# Reading a Binder Interface: Mutations Against a Cupin Domain Protein

The target is a cupin domain-containing protein from Clostridiaceae, and the binder is an 85-residue minibinder. All structures and outcomes here are computed, not measured, so read every effect on binding as a prediction.

Target: MKVVDKVELNPINIESLGDSKKLLGINSKFKTMYFNFEEGKGLPDHVHNSYASIFVYDGKVEITFTTGEKFMLDKGGYLAFDARVKHNVIAQVPSRVLVNISAELNVK

Starting design: DDYYIEYESKEEAEKGLKKIFYNYFEYKDPENYDENKKKVIEALRNHKDNSVEAGSRIVSKVFYELFFGEEDLSVDELIELIEEQ

Computed backbone of the complex, before any changes:
């Protein structure tokens, strides 16, 4: 994750975004991504060396962990998790989500 | 690295890249989807470093640049990204 020390104050209205993805914010502690997924699309299986969260602004997604957990999240749904466990996110309907990712864990 | 996906074989890395391509590009250019997918998979197959570790590294880089990068990549830019790894 690229470290950015200078933070600009630029409010963003999620409701009006037309992008399929957008970097909403980045600093030395976290990165926040916006995604607008078509039905059946999402983030395929991956690992990120971070703690993360997902928030469903609109729609419905399923997040699945290789350790066996599955969660259906719809509007207002939120989950904080250890992204080092392999997982995927699949939109059940067109869905808009925010994903927040911490800085890299265990950096020495 | 903070974005590494370990694959057990080159075949699994190709499957991973196919899933990434589907999730990112299928709806953006459905008419050329099959042709574009073939080009991207061939770029991975023809990479100068054909080890399993290189496949994991390349596909991991592709995933995070496509989904967590600041800009959208075209298919041609994706091919270039693969070749540069």

The starting design sits on the target with two helices and the loops beside them. In helix 3, the binder's F63, F67 and F68 cover the target's L43, P44, H46, F35, M33 and I101. In helix 1, Y22, E26 and Y27 gather around the target's K41, with E26 forming a salt bridge, while N23 hydrogen-bonds to the backbone of G42. The backbones of E65, L66, G69 and E71 bond to the target's K21, and that of F68 to K31. In loops, I5 meets H46, E70 meets L23, and D2 lies near N49 and E104.

This design is the first baseline. Each candidate changes the current baseline, and its mutations are carried forward only if it is predicted to bind better.

## F63L/F68D

In helix 3, F63 packs against the target's L43, P44 and H46, and F68 against M33, F35 and I101. Leucine replaces the first, aspartate the second. Is binding impaired by F63L/F68D?

Yes, severely, by prediction, and the baseline stands. The model finds no trustworthy placement for the candidate. A likely reason is that D68 puts a charge where the target offers mostly nonpolar surface.

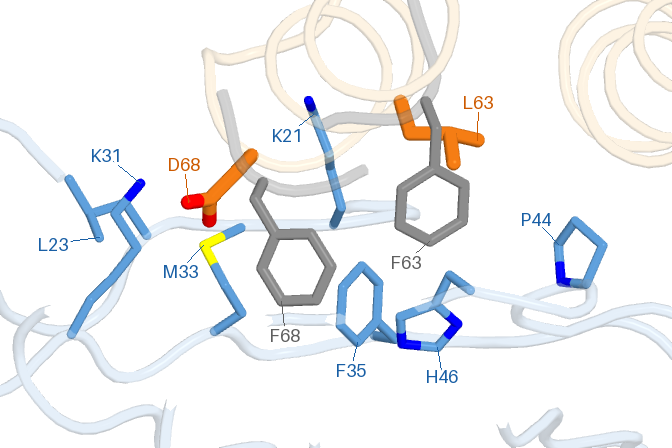
F63L and F68D, with old side chains gray, new ones orange and the target's K21, L23, K31, M33, F35, P44 and H46 blue. Here and below, any dashes link polar atoms that lie close in one sampled model; the discussion ignores those that don't recur across predictions.

## N23Y/F63H

N23, in helix 1, hydrogen-bonds to the backbone of the target's G42 and touches P44. F63 covers L43, P44 and H46. They become tyrosine and histidine. Is binding to the target enhanced by the N23Y/F63H variant?

No, it is predicted to be much diminished, and the baseline is unchanged. No dependable pose emerges. Tyrosine is far bulkier than asparagine and may not fit beside G42, though F63H could equally be at fault.

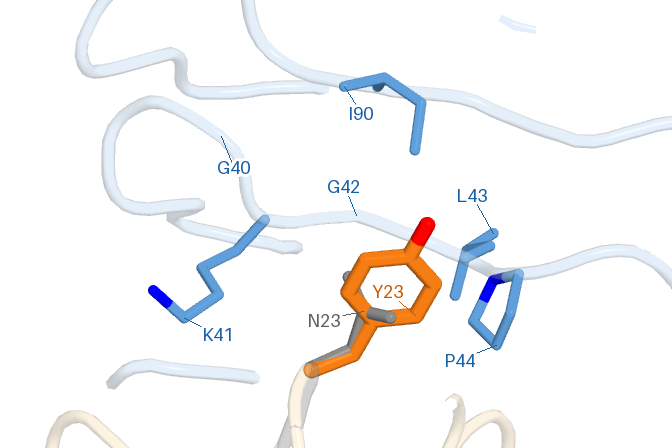
N23Y, with the target's G40, K41, G42, L43, P44 and I90.

## I5V/F67L

I5 sits in a loop against the target's H46. F67, in helix 3, packs on F35, L43 and P44. Both mutations keep a nonpolar side chain but make it smaller. In which direction does I5V/F67L push binding?

Downward, and far, according to the prediction; neither mutation is kept. The modelled complex loses its reliable arrangement. Leucine lacks phenylalanine's flat ring, so it may fill the space by F35 and P44 less well.

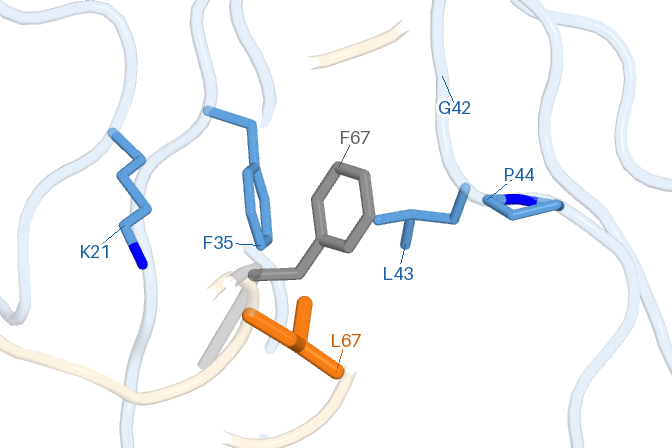
F67L, with the target's K21, F35, G42, L43 and P44.

## K28L/F68Y

K28, in helix 1, only grazes the target's S20. F68 packs on M33, F35 and I101, and its backbone bonds to K31. Tyrosine keeps the ring at 68 and adds a hydroxyl. Is binding impaired by K28L/F68Y?

Yes, strongly impaired in the prediction, so the baseline holds. Yet Y68 keeps every listed contact of F68, while L28 has no lasting one. Elsewhere, N23 loses its packing on G42 and E71 its backbone bond to K21. The polar hydroxyl may suit this nonpolar patch poorly, but the contacts do not settle it.

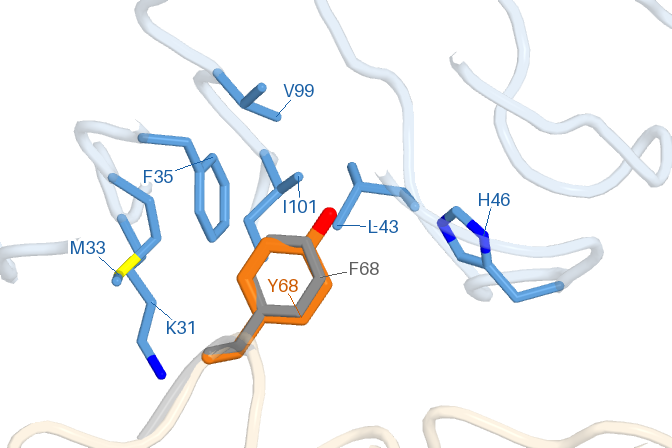
F68Y, with the target's K31, M33, F35, L43, H46, V99 and I101.

## E70R/E71D

These neighbors lie in the loop after helix 3. E70 packs on the target's L23, and E71 bonds to K21 through its backbone. Is binding to the target enhanced by the E70R/E71D variant?

No, the model expects it to be greatly diminished, and both glutamates stay. The candidate cannot be placed with confidence. R70 swaps a negative charge for a positive one near the target's K21, which may repel it; the part played by E71D is unclear.

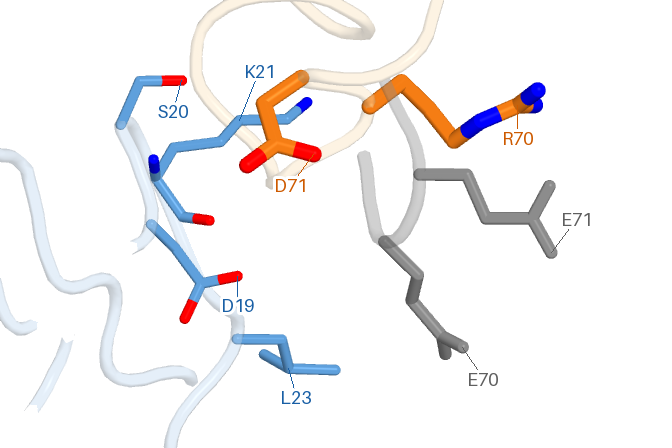
E70R and E71D, with the target's D19, S20, K21 and L23.

## F63Y/F68R

Here F63, on the target's L43, P44 and H46, gains a hydroxyl, while F68, on M33, F35 and I101, becomes arginine. In which direction does F63Y/F68R push binding?

Sharply downward, by prediction; the baseline remains. Again no pose can be relied on. R68 would bring a positive charge to a largely nonpolar patch that also has K31 nearby, a plausible source of trouble.

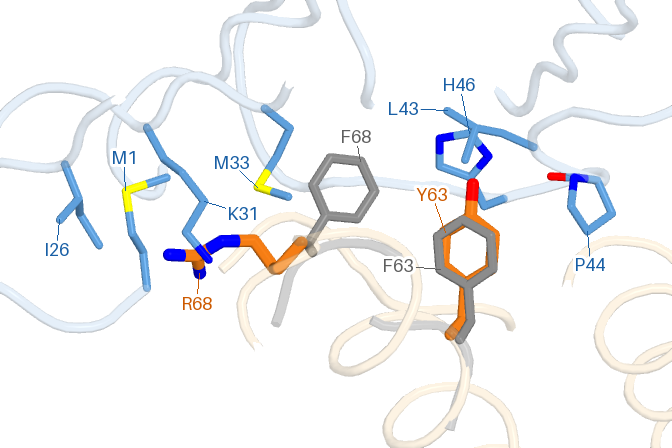
F63Y and F68R, with the target's M1, I26, K31, M33, L43, P44 and H46.

## F67P/F68L

F67 packs on the target's F35, L43 and P44; its neighbor F68 covers M33, F35 and I101. Proline and leucine take their places. Is binding impaired by F67P/F68L?

Yes, the computed loss is large, and the pair is dropped. The model does not commit to a binding arrangement. Both replacements are nonpolar, but two aromatic rings vanish together, and proline is also a poor fit within a helix.

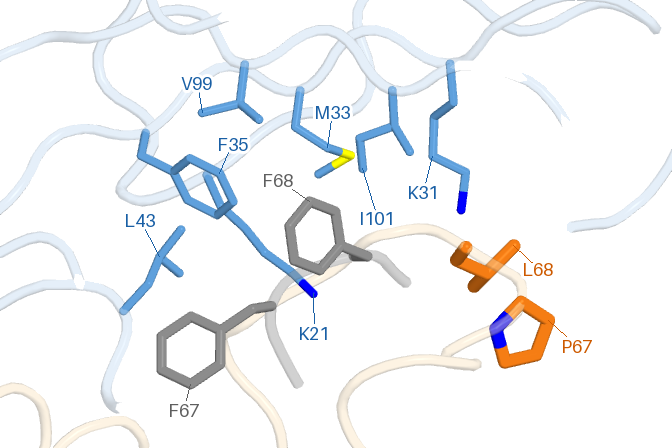
F67P and F68L, with the target's K21, K31, M33, F35, L43, V99 and I101.

## Y22K/F67D

Y22, in helix 1, lies against the target's K41. F67 packs on F35, L43 and P44. Is binding to the target enhanced by the Y22K/F67D variant?

No, it is predicted to fall a long way, and the baseline is retained. No believable pose results. Two charge problems are plausible: K22 faces another lysine, and D67 brings a charge to a mostly nonpolar patch.

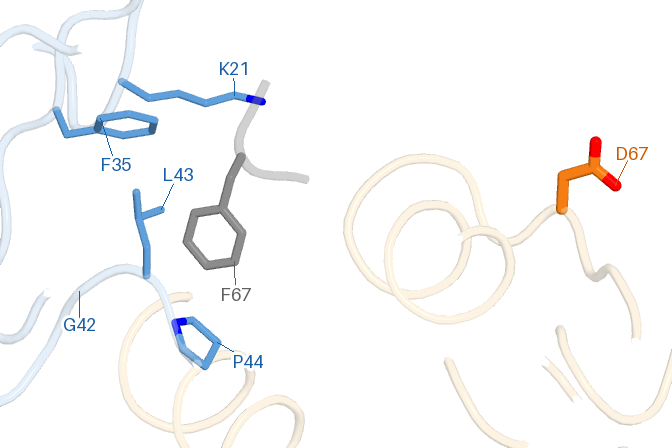
F67D, with the target's K21, F35, G42, L43 and P44.

## F63L/E70N

F63 rests on the target's L43, P44 and H46, and E70 on L23. Leucine is smaller and not aromatic; asparagine is shorter than glutamate and uncharged. In which direction does F63L/E70N push binding?

Steeply downward in the prediction, leaving the baseline in place. The model is unsure where the binder sits. Losing the ring at 63 may weaken the cover over P44 and H46, but E70N could contribute as much.

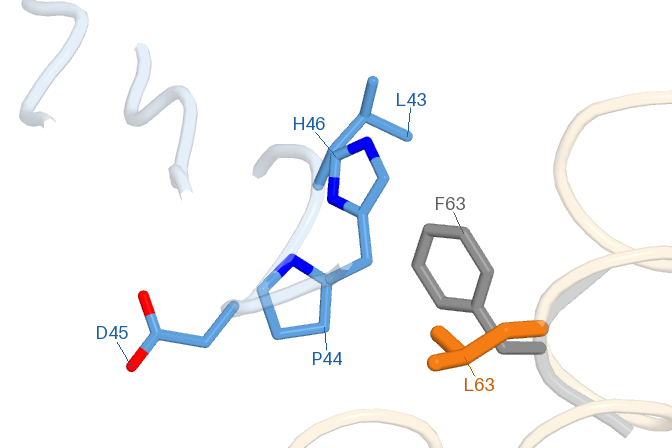
F63L, with the target's L43, P44, D45 and H46.

## Y22S/N23Q

Y22 packs on the target's K41; N23 touches G42 and P44 and hydrogen-bonds to the backbone of G42. Is binding impaired by Y22S/N23Q?

Yes, heavily, by prediction, and neither mutation is adopted. Q23 keeps the bond to G42 and now packs on K41, but no longer on G42 or P44. S22 has only a marginal touch on K41, probably because serine is so much smaller than tyrosine. Y4 gains a backbone bond with V47 and F68 reaches L43, while F67 loses P44 and E71 its bond to K21.

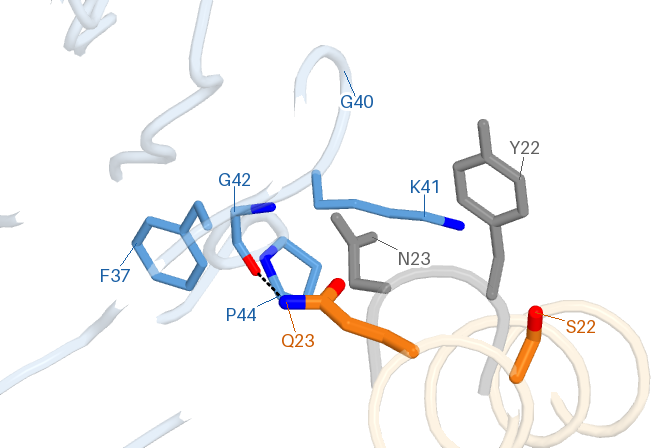
Y22S and N23Q, with the target's F37, G40, K41, G42 and P44.

## Y27E/F63H

Y27, in helix 1, packs on the target's E38 and K41, and F63 on L43, P44 and H46. Is binding to the target enhanced by the Y27E/F63H variant?

No, diminished, the model predicts, so the baseline stays. E27 forms a salt bridge with K41 and still touches E38. H63 hydrogen-bonds to the backbone of P44 and keeps H46, but loses L43. New contacts also appear from Y3 to H46 and V47, and from K28 to S20. Histidine's greater polarity may suit L43 poorly, a cost the added polar contacts apparently do not repay.

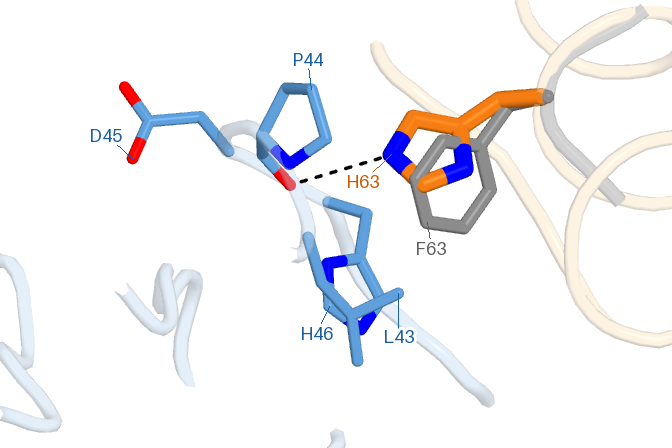
F63H, with the target's L43, P44, D45 and H46.

## G16Q/N23H

G16, in helix 1, has no lasting contact with the target. N23 packs on G42 and P44 and hydrogen-bonds to the backbone of G42. In which direction does G16Q/N23H push binding?

Upward, by prediction, and both mutations join the baseline. H23 keeps all of N23's contacts and adds K41, while Q16 hydrogen-bonds to the backbone of D45. Histidine's ring offers more surface than asparagine yet stays polar, which may help, though the two gains cannot be separated. Y3 also reaches V47, Y24 reaches K21, and F68 reaches H48.

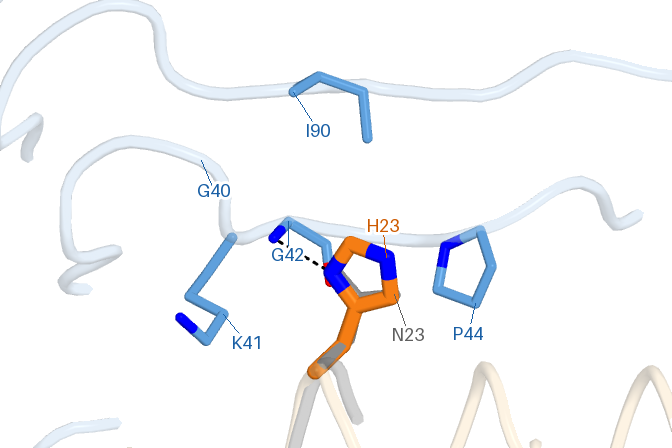
N23H, with the target's G40, K41, G42, P44 and I90.

## F67D/D72Q

On the new baseline, F67 still packs on the target's F35, L43 and P44, while D72, in a loop, just brushes S20 and K21. Is binding impaired by F67D/D72Q?

Yes, very much so in the prediction; the baseline is kept. The binder loses any well-defined modelled position. As with the earlier F67D candidate, a charge amid mostly nonpolar contacts is the likelier problem, but D72Q is not ruled out.

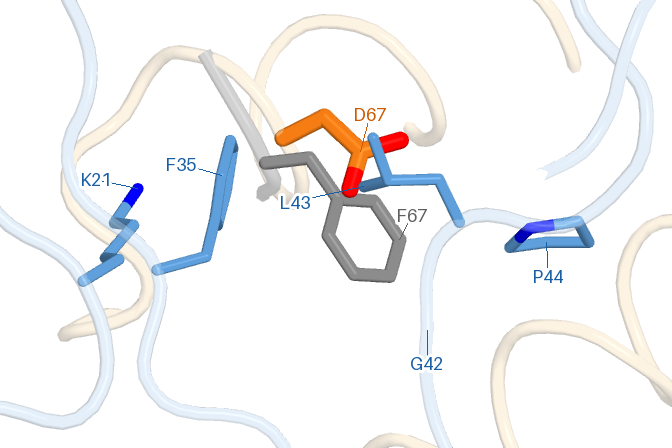
F67D, with the target's K21, F35, G42, L43 and P44.

## D2Q/G69P

D2 shares a backbone hydrogen bond with the target's N49 and packs near E104, where like charges meet. G69 bonds to K21 through its backbone. Is binding to the target enhanced by the D2Q/G69P variant?

No, a large loss is predicted, and the baseline stands. No secure pose is found, even though D2Q removes the like charge. Proline is bulkier and more rigid than glycine, so it may disturb the backbone at 69.

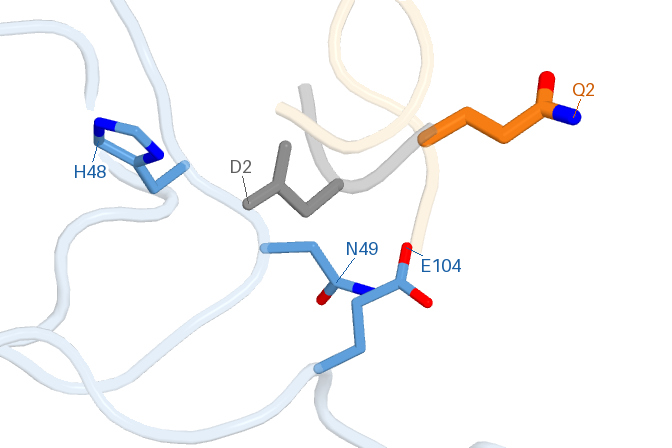
D2Q, with the target's H48, N49 and E104.

## E8D/F25Y

Neither E8, in a loop, nor F25, in helix 1, has a lasting contact with the target. One mutation shortens an acid; the other adds a hydroxyl to a ring. In which direction does E8D/F25Y push binding?

Upward, the model predicts, and both are carried forward. The new residues still make no lasting contact. Y3 now packs on N49 and R84, and I5 on K86, while D2 loses its bond with N49, Y22 one to K41, and E65 one to K21. The contacts offer no clear explanation.

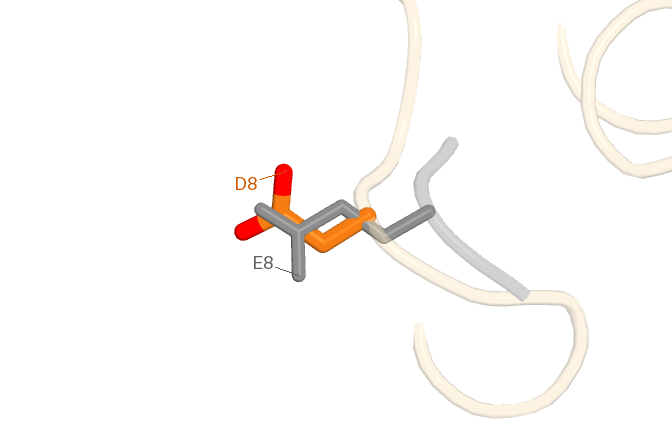
E8D, with no target residue close enough to be drawn.

## Y27D/Y64D

In the current baseline, Y27 hydrogen-bonds to the target's S20 and packs on S20 and E38. Y64, in helix 3, hydrogen-bonds to K31 and packs on H48. Is binding impaired by Y27D/Y64D?

Not at all; it is predicted to be enhanced, and both aspartates enter the baseline. D64 hydrogen-bonds to H48, a sensible partner for an acid. D27 still touches E38, but there two negative charges meet, which is unfavorable on its face. The contacts cannot say how the gain divides between them.

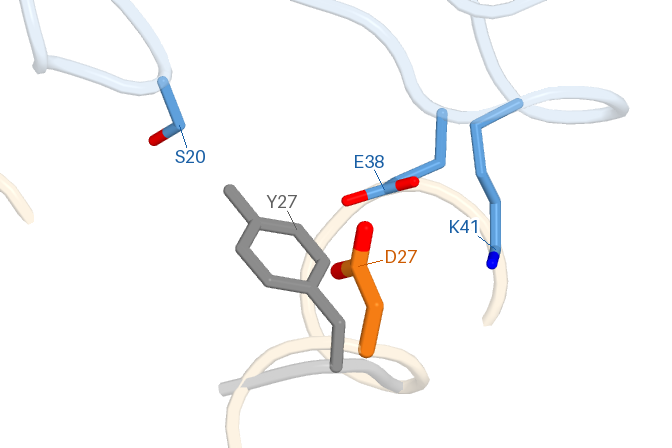
Y27D, with the target's S20, E38 and K41.

## D64N/F68Q

D64 hydrogen-bonds to the target's H48. F68 now packs on M33, F35, L43, H48, V99 and I101, and its backbone bonds to K31. Is binding to the target enhanced by the D64N/F68Q variant?

No, it is expected to be far weaker, and the baseline is left as it was. The model gives no firm pose. Glutamine is polar and lacks a ring, so it probably replaces F68 badly; the effect of D64N stays hidden.

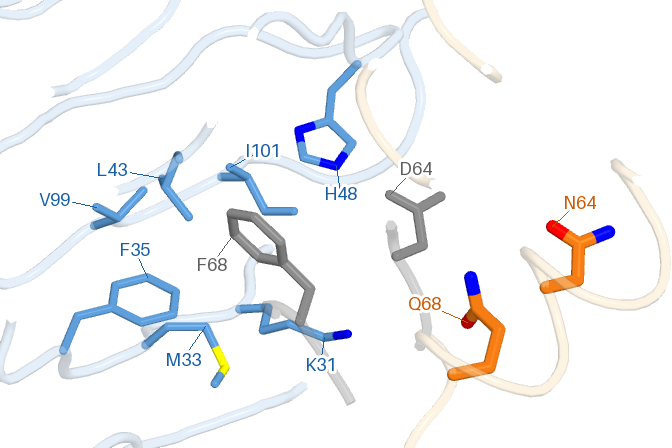
D64N and F68Q, with the target's K31, M33, F35, L43, H48, V99 and I101.

## The Overall Best Design

The best design combines G16Q/N23H, E8D/F25Y and Y27D/Y64D, and is predicted to bind far better than the starting design.

Final design: DDYYIEYDSKEEAEKQLKKIFYHYYEDKDPENYDENKKKVIEALRNHKDNSVEAGSRIVSKVFDELFFGEEDLSVDELIELIEEQ

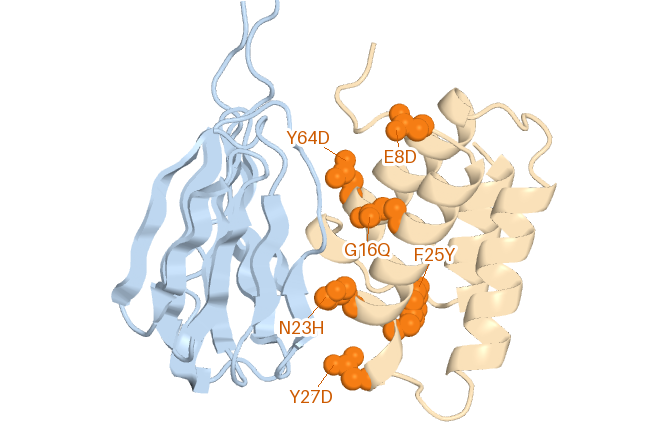
The whole final complex, target pale blue and binder pale orange, with side chains that differ from the start as orange spheres.

## What This Target Wants From a Binder

The predictions favor keeping phenylalanine at binder positions 63, 67 and 68, over the target's L43, P44, H46, F35, M33, V99 and I101. Every candidate that changes one of them is predicted to do worse, whether the newcomer is charged, polar or merely smaller. Because each was tested with a partner, the cost of any single change is uncertain. Even tyrosine at 68, which keeps the contacts, comes with a large predicted loss.

Around the target's K41 and G42, the predictions favor a large aromatic at 22 and a medium-sized polar side chain at 23 that can bond to G42's backbone. Histidine does well there alongside G16Q; tyrosine and glutamine appear only in losing pairs. Position 27 is less clear: aspartate arrives in a winning pair, glutamate in a losing one, so charge alone is no guide.

At 64, an acid that can meet H48 looks favorable, with the same doubt about its partner. In the loop at 69 to 71, which holds K21 and L23, the predictions favor leaving glycine and both glutamates alone. Finally, E8D/F25Y is a reminder that residues without target contacts can accompany a predicted gain that the interface does not explain.